Target, a 2Fe-2S ferredoxin-type domain-containing protein from Bacteroidota: MNMKEKNPPTEAEKLDSVQVTLTLNGNTKHIQWNKQMPLLDAILNAGIDVPYSCCRGNCGTCVCKLEEGEVRLRRNFVLSEIHLRQGLILACVSAPISKSIKINYDQLY

Starting antibody Fv, with heavy (HC) and light (LC) chains each numbered sequentially: VH: QVQLVQSGAEVKKPGSSVKVSCKASGYNFSRHFMSWVRQAPGQGLEWIGGILGVIDFTNYNAKFQGRVTITVDKSTTTAYMELSSLRSEDTAVYFCARVGTREGAMYLDVWGQGTTVTVSS VL: DIQMTQSPSSLSASVGDRVTITCKASQSIGNELAWYQQKPGKAPKFLIYAASSSGSGVPDRFSGSGSGTDFTLTISSLQPEDFATYFCQQYEDLEYTFGQGTKLEIK

Every structure here is predicted, and every binding outcome is inferred from those structures rather than measured.

## Design 1

What does LC E92R do to the starting design?

Result: Predicted binding is essentially unchanged. LC residue 92 hydrogen-bonds to target Arg56 through its backbone, so the bond survives the charge reversal, although two positive side chains now sit close together. The edit is not kept.

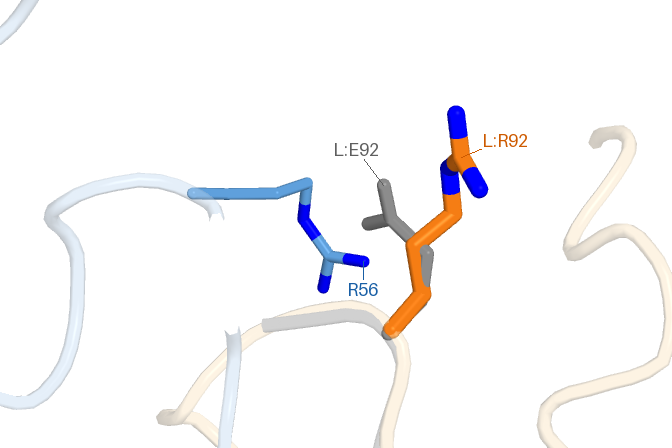
LC E92R beside target Arg56, with the old side chain gray, the new one orange and the target blue. Throughout, dashed lines are the polar contacts of just the one model drawn; some don't hold up in repeat predictions, and the text doesn't count them.

## Design 2

How does HC F57H, in CDR-H2, fare?

Result: The edit is predicted to leave binding about the same. Histidine rests against target Val78 as phenylalanine does, suggesting that either ring can supply this contact. The starting design stays.

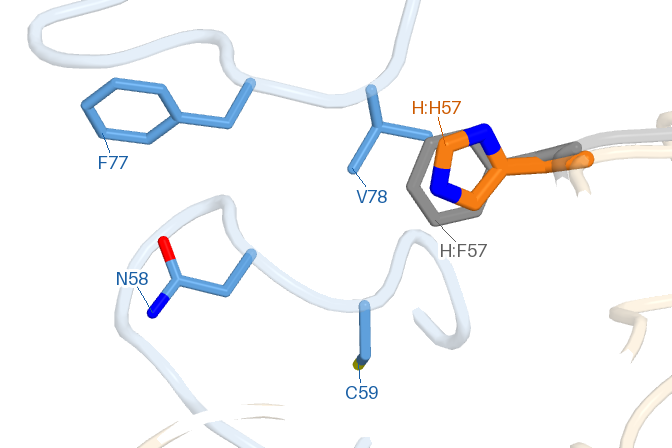
HC F57H with target Asn58, Cys59, Phe77 and Val78.

## Design 3

What happens with HC L52N/V99N/R102V?

Result: These edits are predicted to impair binding severely and are dropped. Beforehand, HC Leu52 lies against target Gly60, HC Val99 grazes target Ser53, and HC Arg102 forms a salt bridge with target Asp49. Afterwards the antibody cannot be placed reliably on the target, so the new contacts are unknown and no one edit can be blamed.

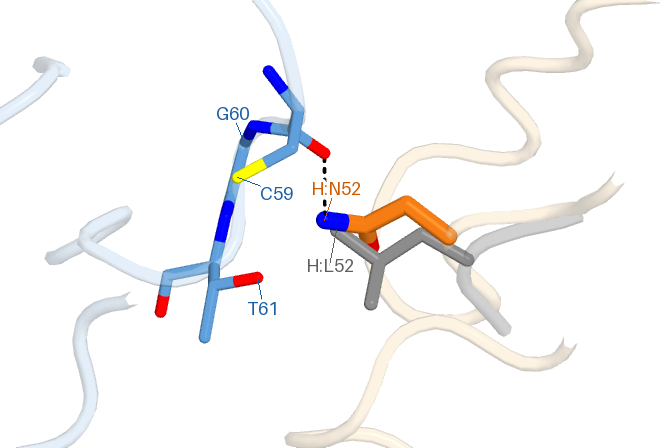
HC L52N with target Cys59, Gly60 and Thr61.

## Design 4

What does HC R102S, in CDR-H3, do alone?

Result: Little change in binding is predicted. HC Arg102 pairs with target Asp49 and hydrogen-bonds to the backbone of target Val50 and Tyr52, whereas serine makes no lasting contact. Those interactions appear dispensable, perhaps because water competes for them. The starting design remains.

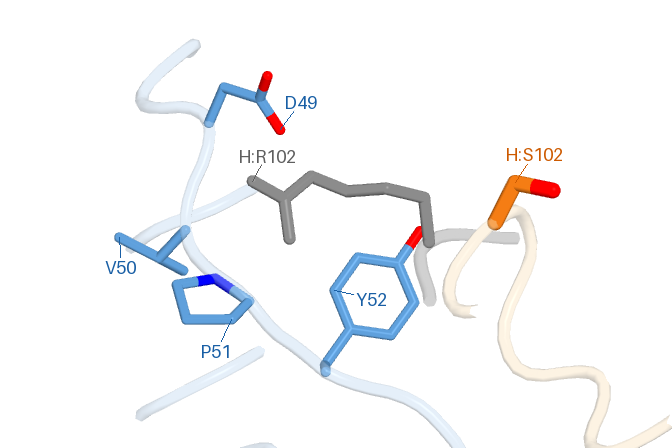
HC R102S with target Asp49, Val50, Pro51 and Tyr52.

## Design 5

How does HC M106L affect the complex?

Result: Binding is predicted to hold steady, and the edit is not adopted. Methionine touches target Ser53, Cys54 and Cys59. The shorter, branched leucine retains both cysteine contacts, which may be the packing that matters.

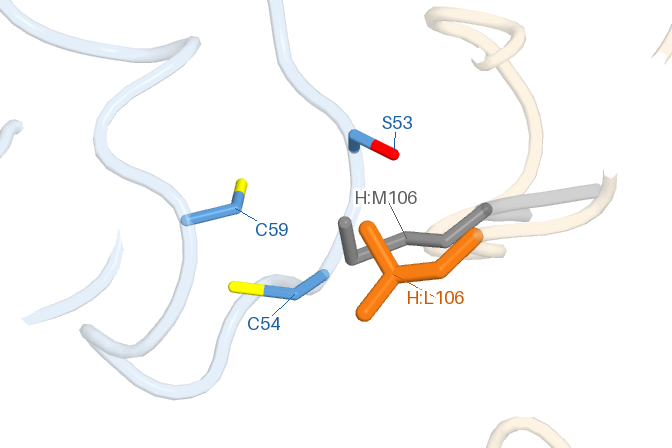
HC M106L with target Ser53, Cys54 and Cys59.

## Design 6

What comes of HC E103P/G104L with LC E92R?

Result: The combination is predicted to make little difference to binding. HC Pro103 loses a backbone hydrogen bond to target Tyr52, and HC Leu104, despite its bulk, only brushes target Ser53. LC Arg92 again keeps the backbone bond to target Arg56. None is carried forward.

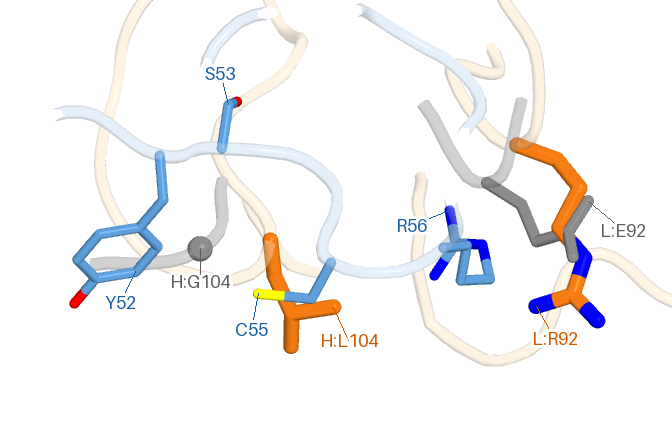
HC G104L and LC E92R with target Tyr52, Ser53, Cys55 and Arg56.

## Design 7

How does HC R31I/F57T/G104A compare with the start?

Result: It is predicted to impair binding and is set aside. HC Arg31, in CDR-H1, hydrogen-bonds to the backbone of target Thr61, Val63 and Tyr105. Isoleucine cannot make these bonds and keeps only the packing on target Pro51. HC Thr57 and Ala104 preserve their predecessors' contacts, so losing the arginine is a plausible cause, though it is not tested alone.

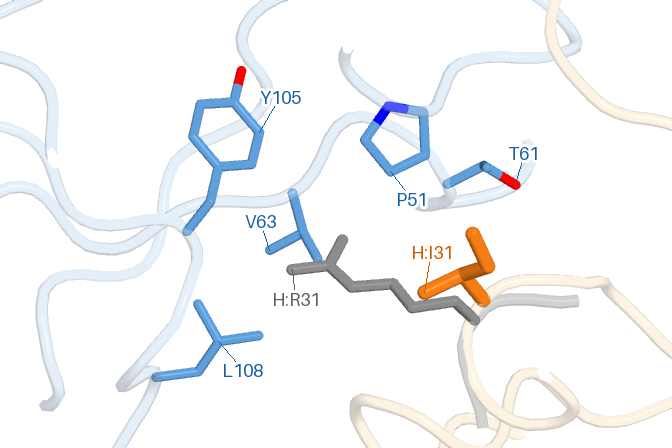
HC R31I with target Pro51, Thr61, Val63 and Tyr105.

## Design 8

What is the effect of LC L94Y, in CDR-L3?

Result: This edit is predicted to improve binding. Leucine sits against target Asn58 and Cys59, while tyrosine keeps Asn58 and reaches target Phe77. HC Phe57 and Asn59 also meet that ring now, suggesting that a cluster of packing around it outweighs the backbone hydrogen bonds lost in CDR-H3. This becomes the best design so far.

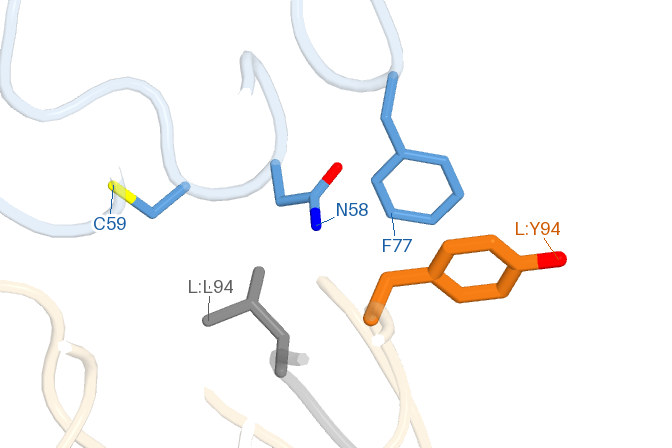
LC L94Y with target Asn58, Cys59 and Phe77.

## Design 9

With LC Tyr94 in place, what does HC F57H do?

Result: Here it is predicted to impair binding, and it is not kept. HC Phe57 now touches target Cys59, Phe77 and Val78, but histidine reaches only Val78. HC Asn59 and LC Tyr94 also lose target Phe77. An edit that was neutral in design 2 probably costs more because there is now a cluster to disrupt.

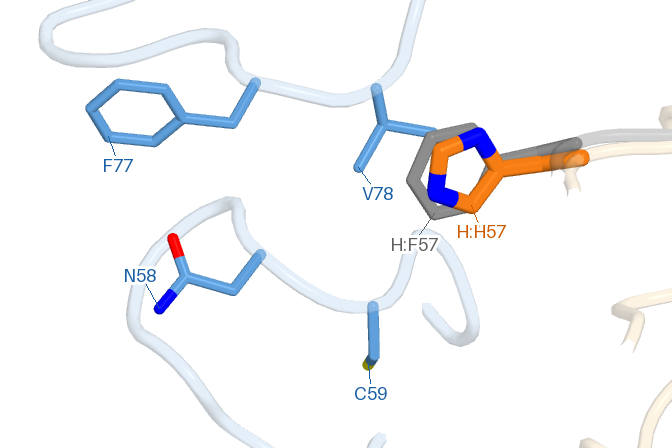
HC F57H with target Asn58, Cys59, Phe77 and Val78.

## Design 10

What follows from HC T101R/E103R with LC Y94F?

Result: Predicted binding stays level with the best design so far. HC Arg101 and Arg103 turn glancing contacts into salt bridges with target Asp49 and Asp41, respectively. However, HC Arg102 loses its own bridge to target Asp49, and LC Phe94 touches target Cys59 instead of Phe77. Gains and losses may cancel, and the edits are left behind.

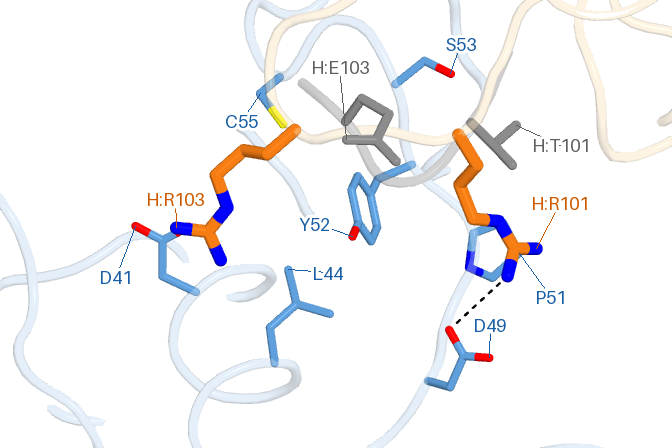
HC T101R/E103R with target Asp41, Leu44, Asp49 and Tyr52.

## Design 11

How does HC F57L/E103F/A105M fare?

Result: The set is predicted to impair binding greatly and is discarded. HC Leu57 holds target Val78 but gives up Cys59 and Phe77, and HC Met105 loses alanine's backbone bond to target Ser53. HC Arg31 also loses its bond to target Thr61. New packing of HC Phe103 on target Tyr52 apparently cannot compensate.

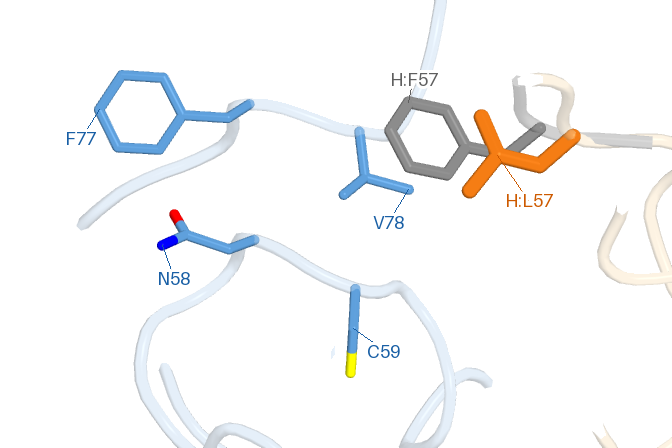
HC F57L with target Asn58, Cys59, Phe77 and Val78.

## Design 12

What does HC F57H/G104K/A105G bring?

Result: Together these edits are predicted to improve binding. HC His57 loses target Phe77, but this time keeps Cys59 and Val78 and hydrogen-bonds to the backbone of target Asn58, as HC Asn59 now does too. HC Lys104 trades glycine's backbone bond to target Ser53 for packing on target Cys55, despite the nearby positive charge of target Arg56. HC Gly105 retains its position's bond to target Ser53.

Since HC F57H alone is unfavorable in design 9, the CDR-H3 edits may let histidine settle differently. All three join LC Tyr94 in the best design so far.

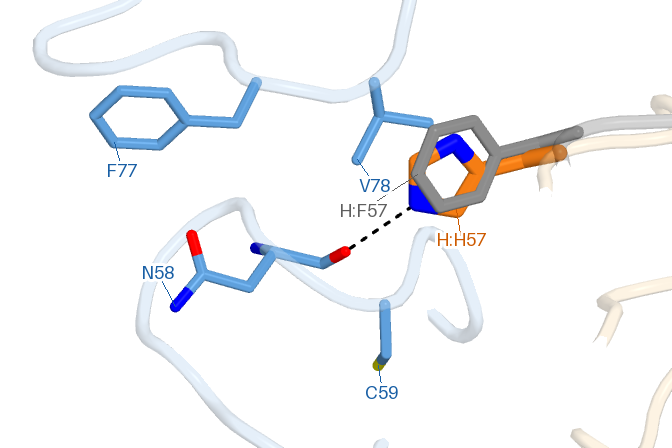
HC F57H with target Asn58, Cys59, Phe77 and Val78.

## Design 13

What happens with HC T101Q/R102Y/K104L?

Result: They are predicted to impair binding and are not retained. HC Gln101 still touches target Pro51 and Thr61 but loses threonine's backbone bond to target Tyr52. HC Tyr102 lies along target Asp49, Val50 and Pro51 without arginine's bond to Val50, while HC Leu104 keeps target Cys55. With contacts both gained and lost, the cause is unclear.

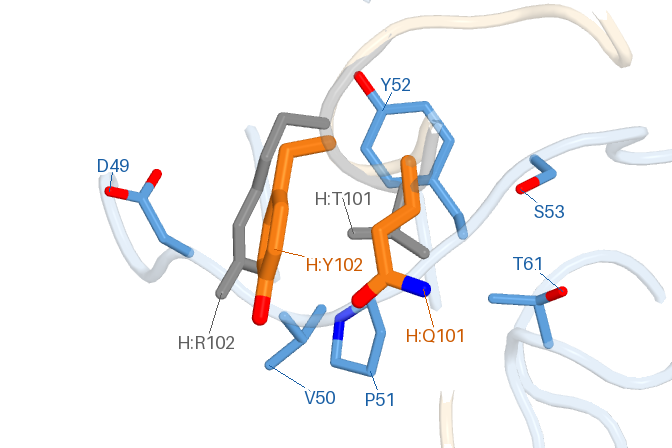
HC T101Q/R102Y with target Asp49, Val50, Pro51, Tyr52 and Thr61.

## Design 14

What is the effect of HC L52S/V99H/K104V?

Result: This combination is predicted to impair binding sharply and is dropped. HC Leu52 covers target Gly60 and Thr61, whereas the small, polar serine hardly reaches the surface. HC His57 also loses target Asn58 and Cys59. HC His99 only grazes target Ser53, as valine does, and HC Val104 touches target Tyr52 as well as Cys55. Loosened CDR-H2 packing is a likely but unproven explanation.

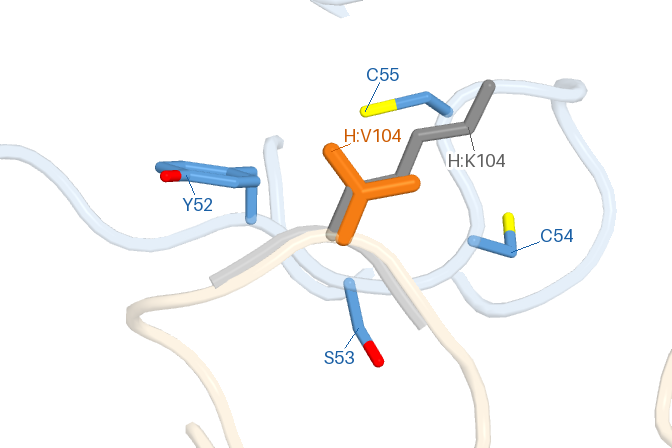
HC K104V with target Tyr52, Ser53, Cys54 and Cys55.

## Design 15

How does HC H32Y/V54I/R102G compare with the best design so far?

Result: It is predicted to improve binding, and all three edits are kept. HC residue 32 has no stable target contact before or after, and HC Ile54 repeats valine's contacts with target Leu108 and Tyr109. HC Gly102 gives up target Asp49 and Val50 but adds a backbone-to-backbone bond with target Tyr52. Glycine's flexibility may help the loop fit, although no edit can be credited separately.

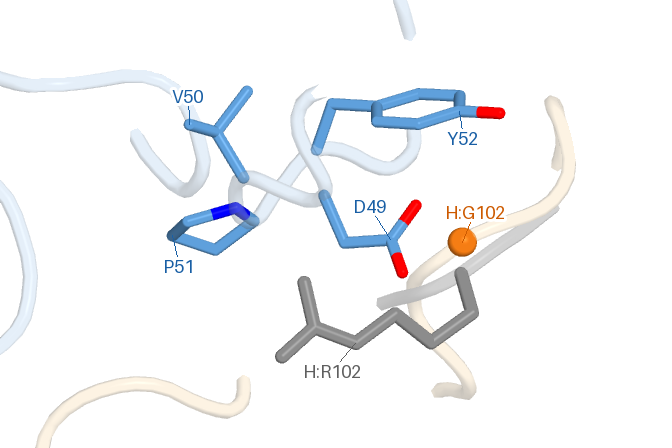
HC R102G with target Asp49, Val50, Pro51 and Tyr52.

## Design 16

What comes of HC T101Q/E103P with LC E92K?

Result: The edits are predicted to impair binding and are not adopted. HC Gln101 exchanges threonine's hydrogen bond to the target Tyr52 backbone for packing on target Pro51 and Thr61, while HC residue 103 remains peripheral. LC Lys92 loses the backbone bond to target Arg56, and HC His57 its bond to target Asn58. These lost bonds may together explain the decline.

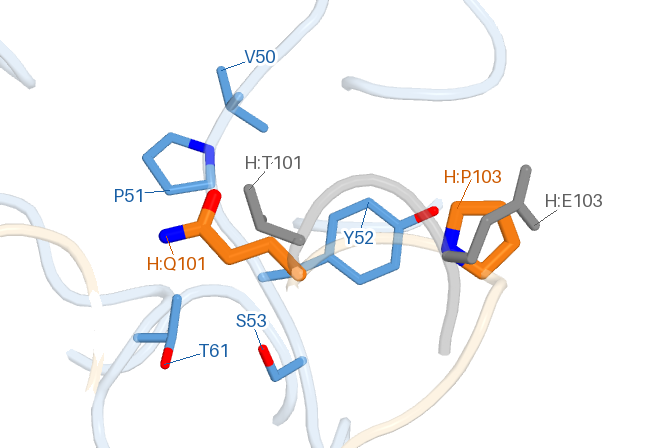
HC T101Q/E103P with target Pro51, Tyr52, Ser53 and Thr61.

## What this target wants

The overall best is design 15, predicted to bind far better than the start. It carries HC H32Y/V54I/F57H/R102G/G104K/A105G and LC L94Y.

Final sequence: VH: QVQLVQSGAEVKKPGSSVKVSCKASGYNFSRYFMSWVRQAPGQGLEWIGGILGIIDHTNYNAKFQGRVTITVDKSTTTAYMELSSLRSEDTAVYFCARVGTGEKGMYLDVWGQGTTVTVSS VL: DIQMTQSPSSLSASVGDRVTITCKASQSIGNELAWYQQKPGKAPKFLIYAASSSGSGVPDRFSGSGSGTDFTLTISSLQPEDFATYFCQQYEDYEYTFGQGTKLEIK

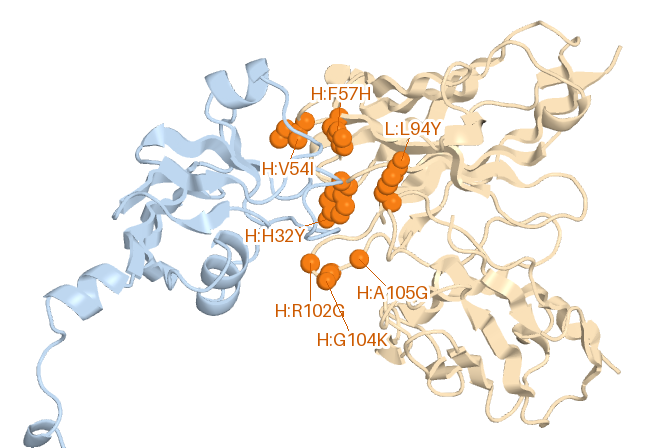
The whole final complex, with the target pale blue, the binder pale orange and side chains that differ from the start as orange spheres.

The predictions favor a binder that combines hydrogen bonds to the target's loop backbone with close nonpolar packing. HC Arg31 bonds to target Thr61, Val63 and Tyr105, and HC Leu52 covers target Gly60 and Thr61. HC Met106 packs against target Cys54 and Cys59, with leucine also tolerated. LC Glu32 supplies a negative partner for target Arg56.

At HC 57 the models favor a ring suited to its neighbors: phenylalanine when clustered around target Phe77, or histidine in the company of HC Lys104 and Gly105. LC L94Y is the only edit predicted to help by itself, although that tyrosine is not among the final design's main contacts. Along target Tyr52 and Ser53, small residues such as HC Gly100, Thr101, Gly102 and Gly105 fit well, and extra salt bridges nearby show no clear benefit.

The predictions argue against polar replacements at HC Leu52 and Val99 together, against removing HC Arg31, and against glutamine at HC 101 or non-aromatic residues at HC 57. Each of these cautions comes from combined edits, so the individual causes remain uncertain.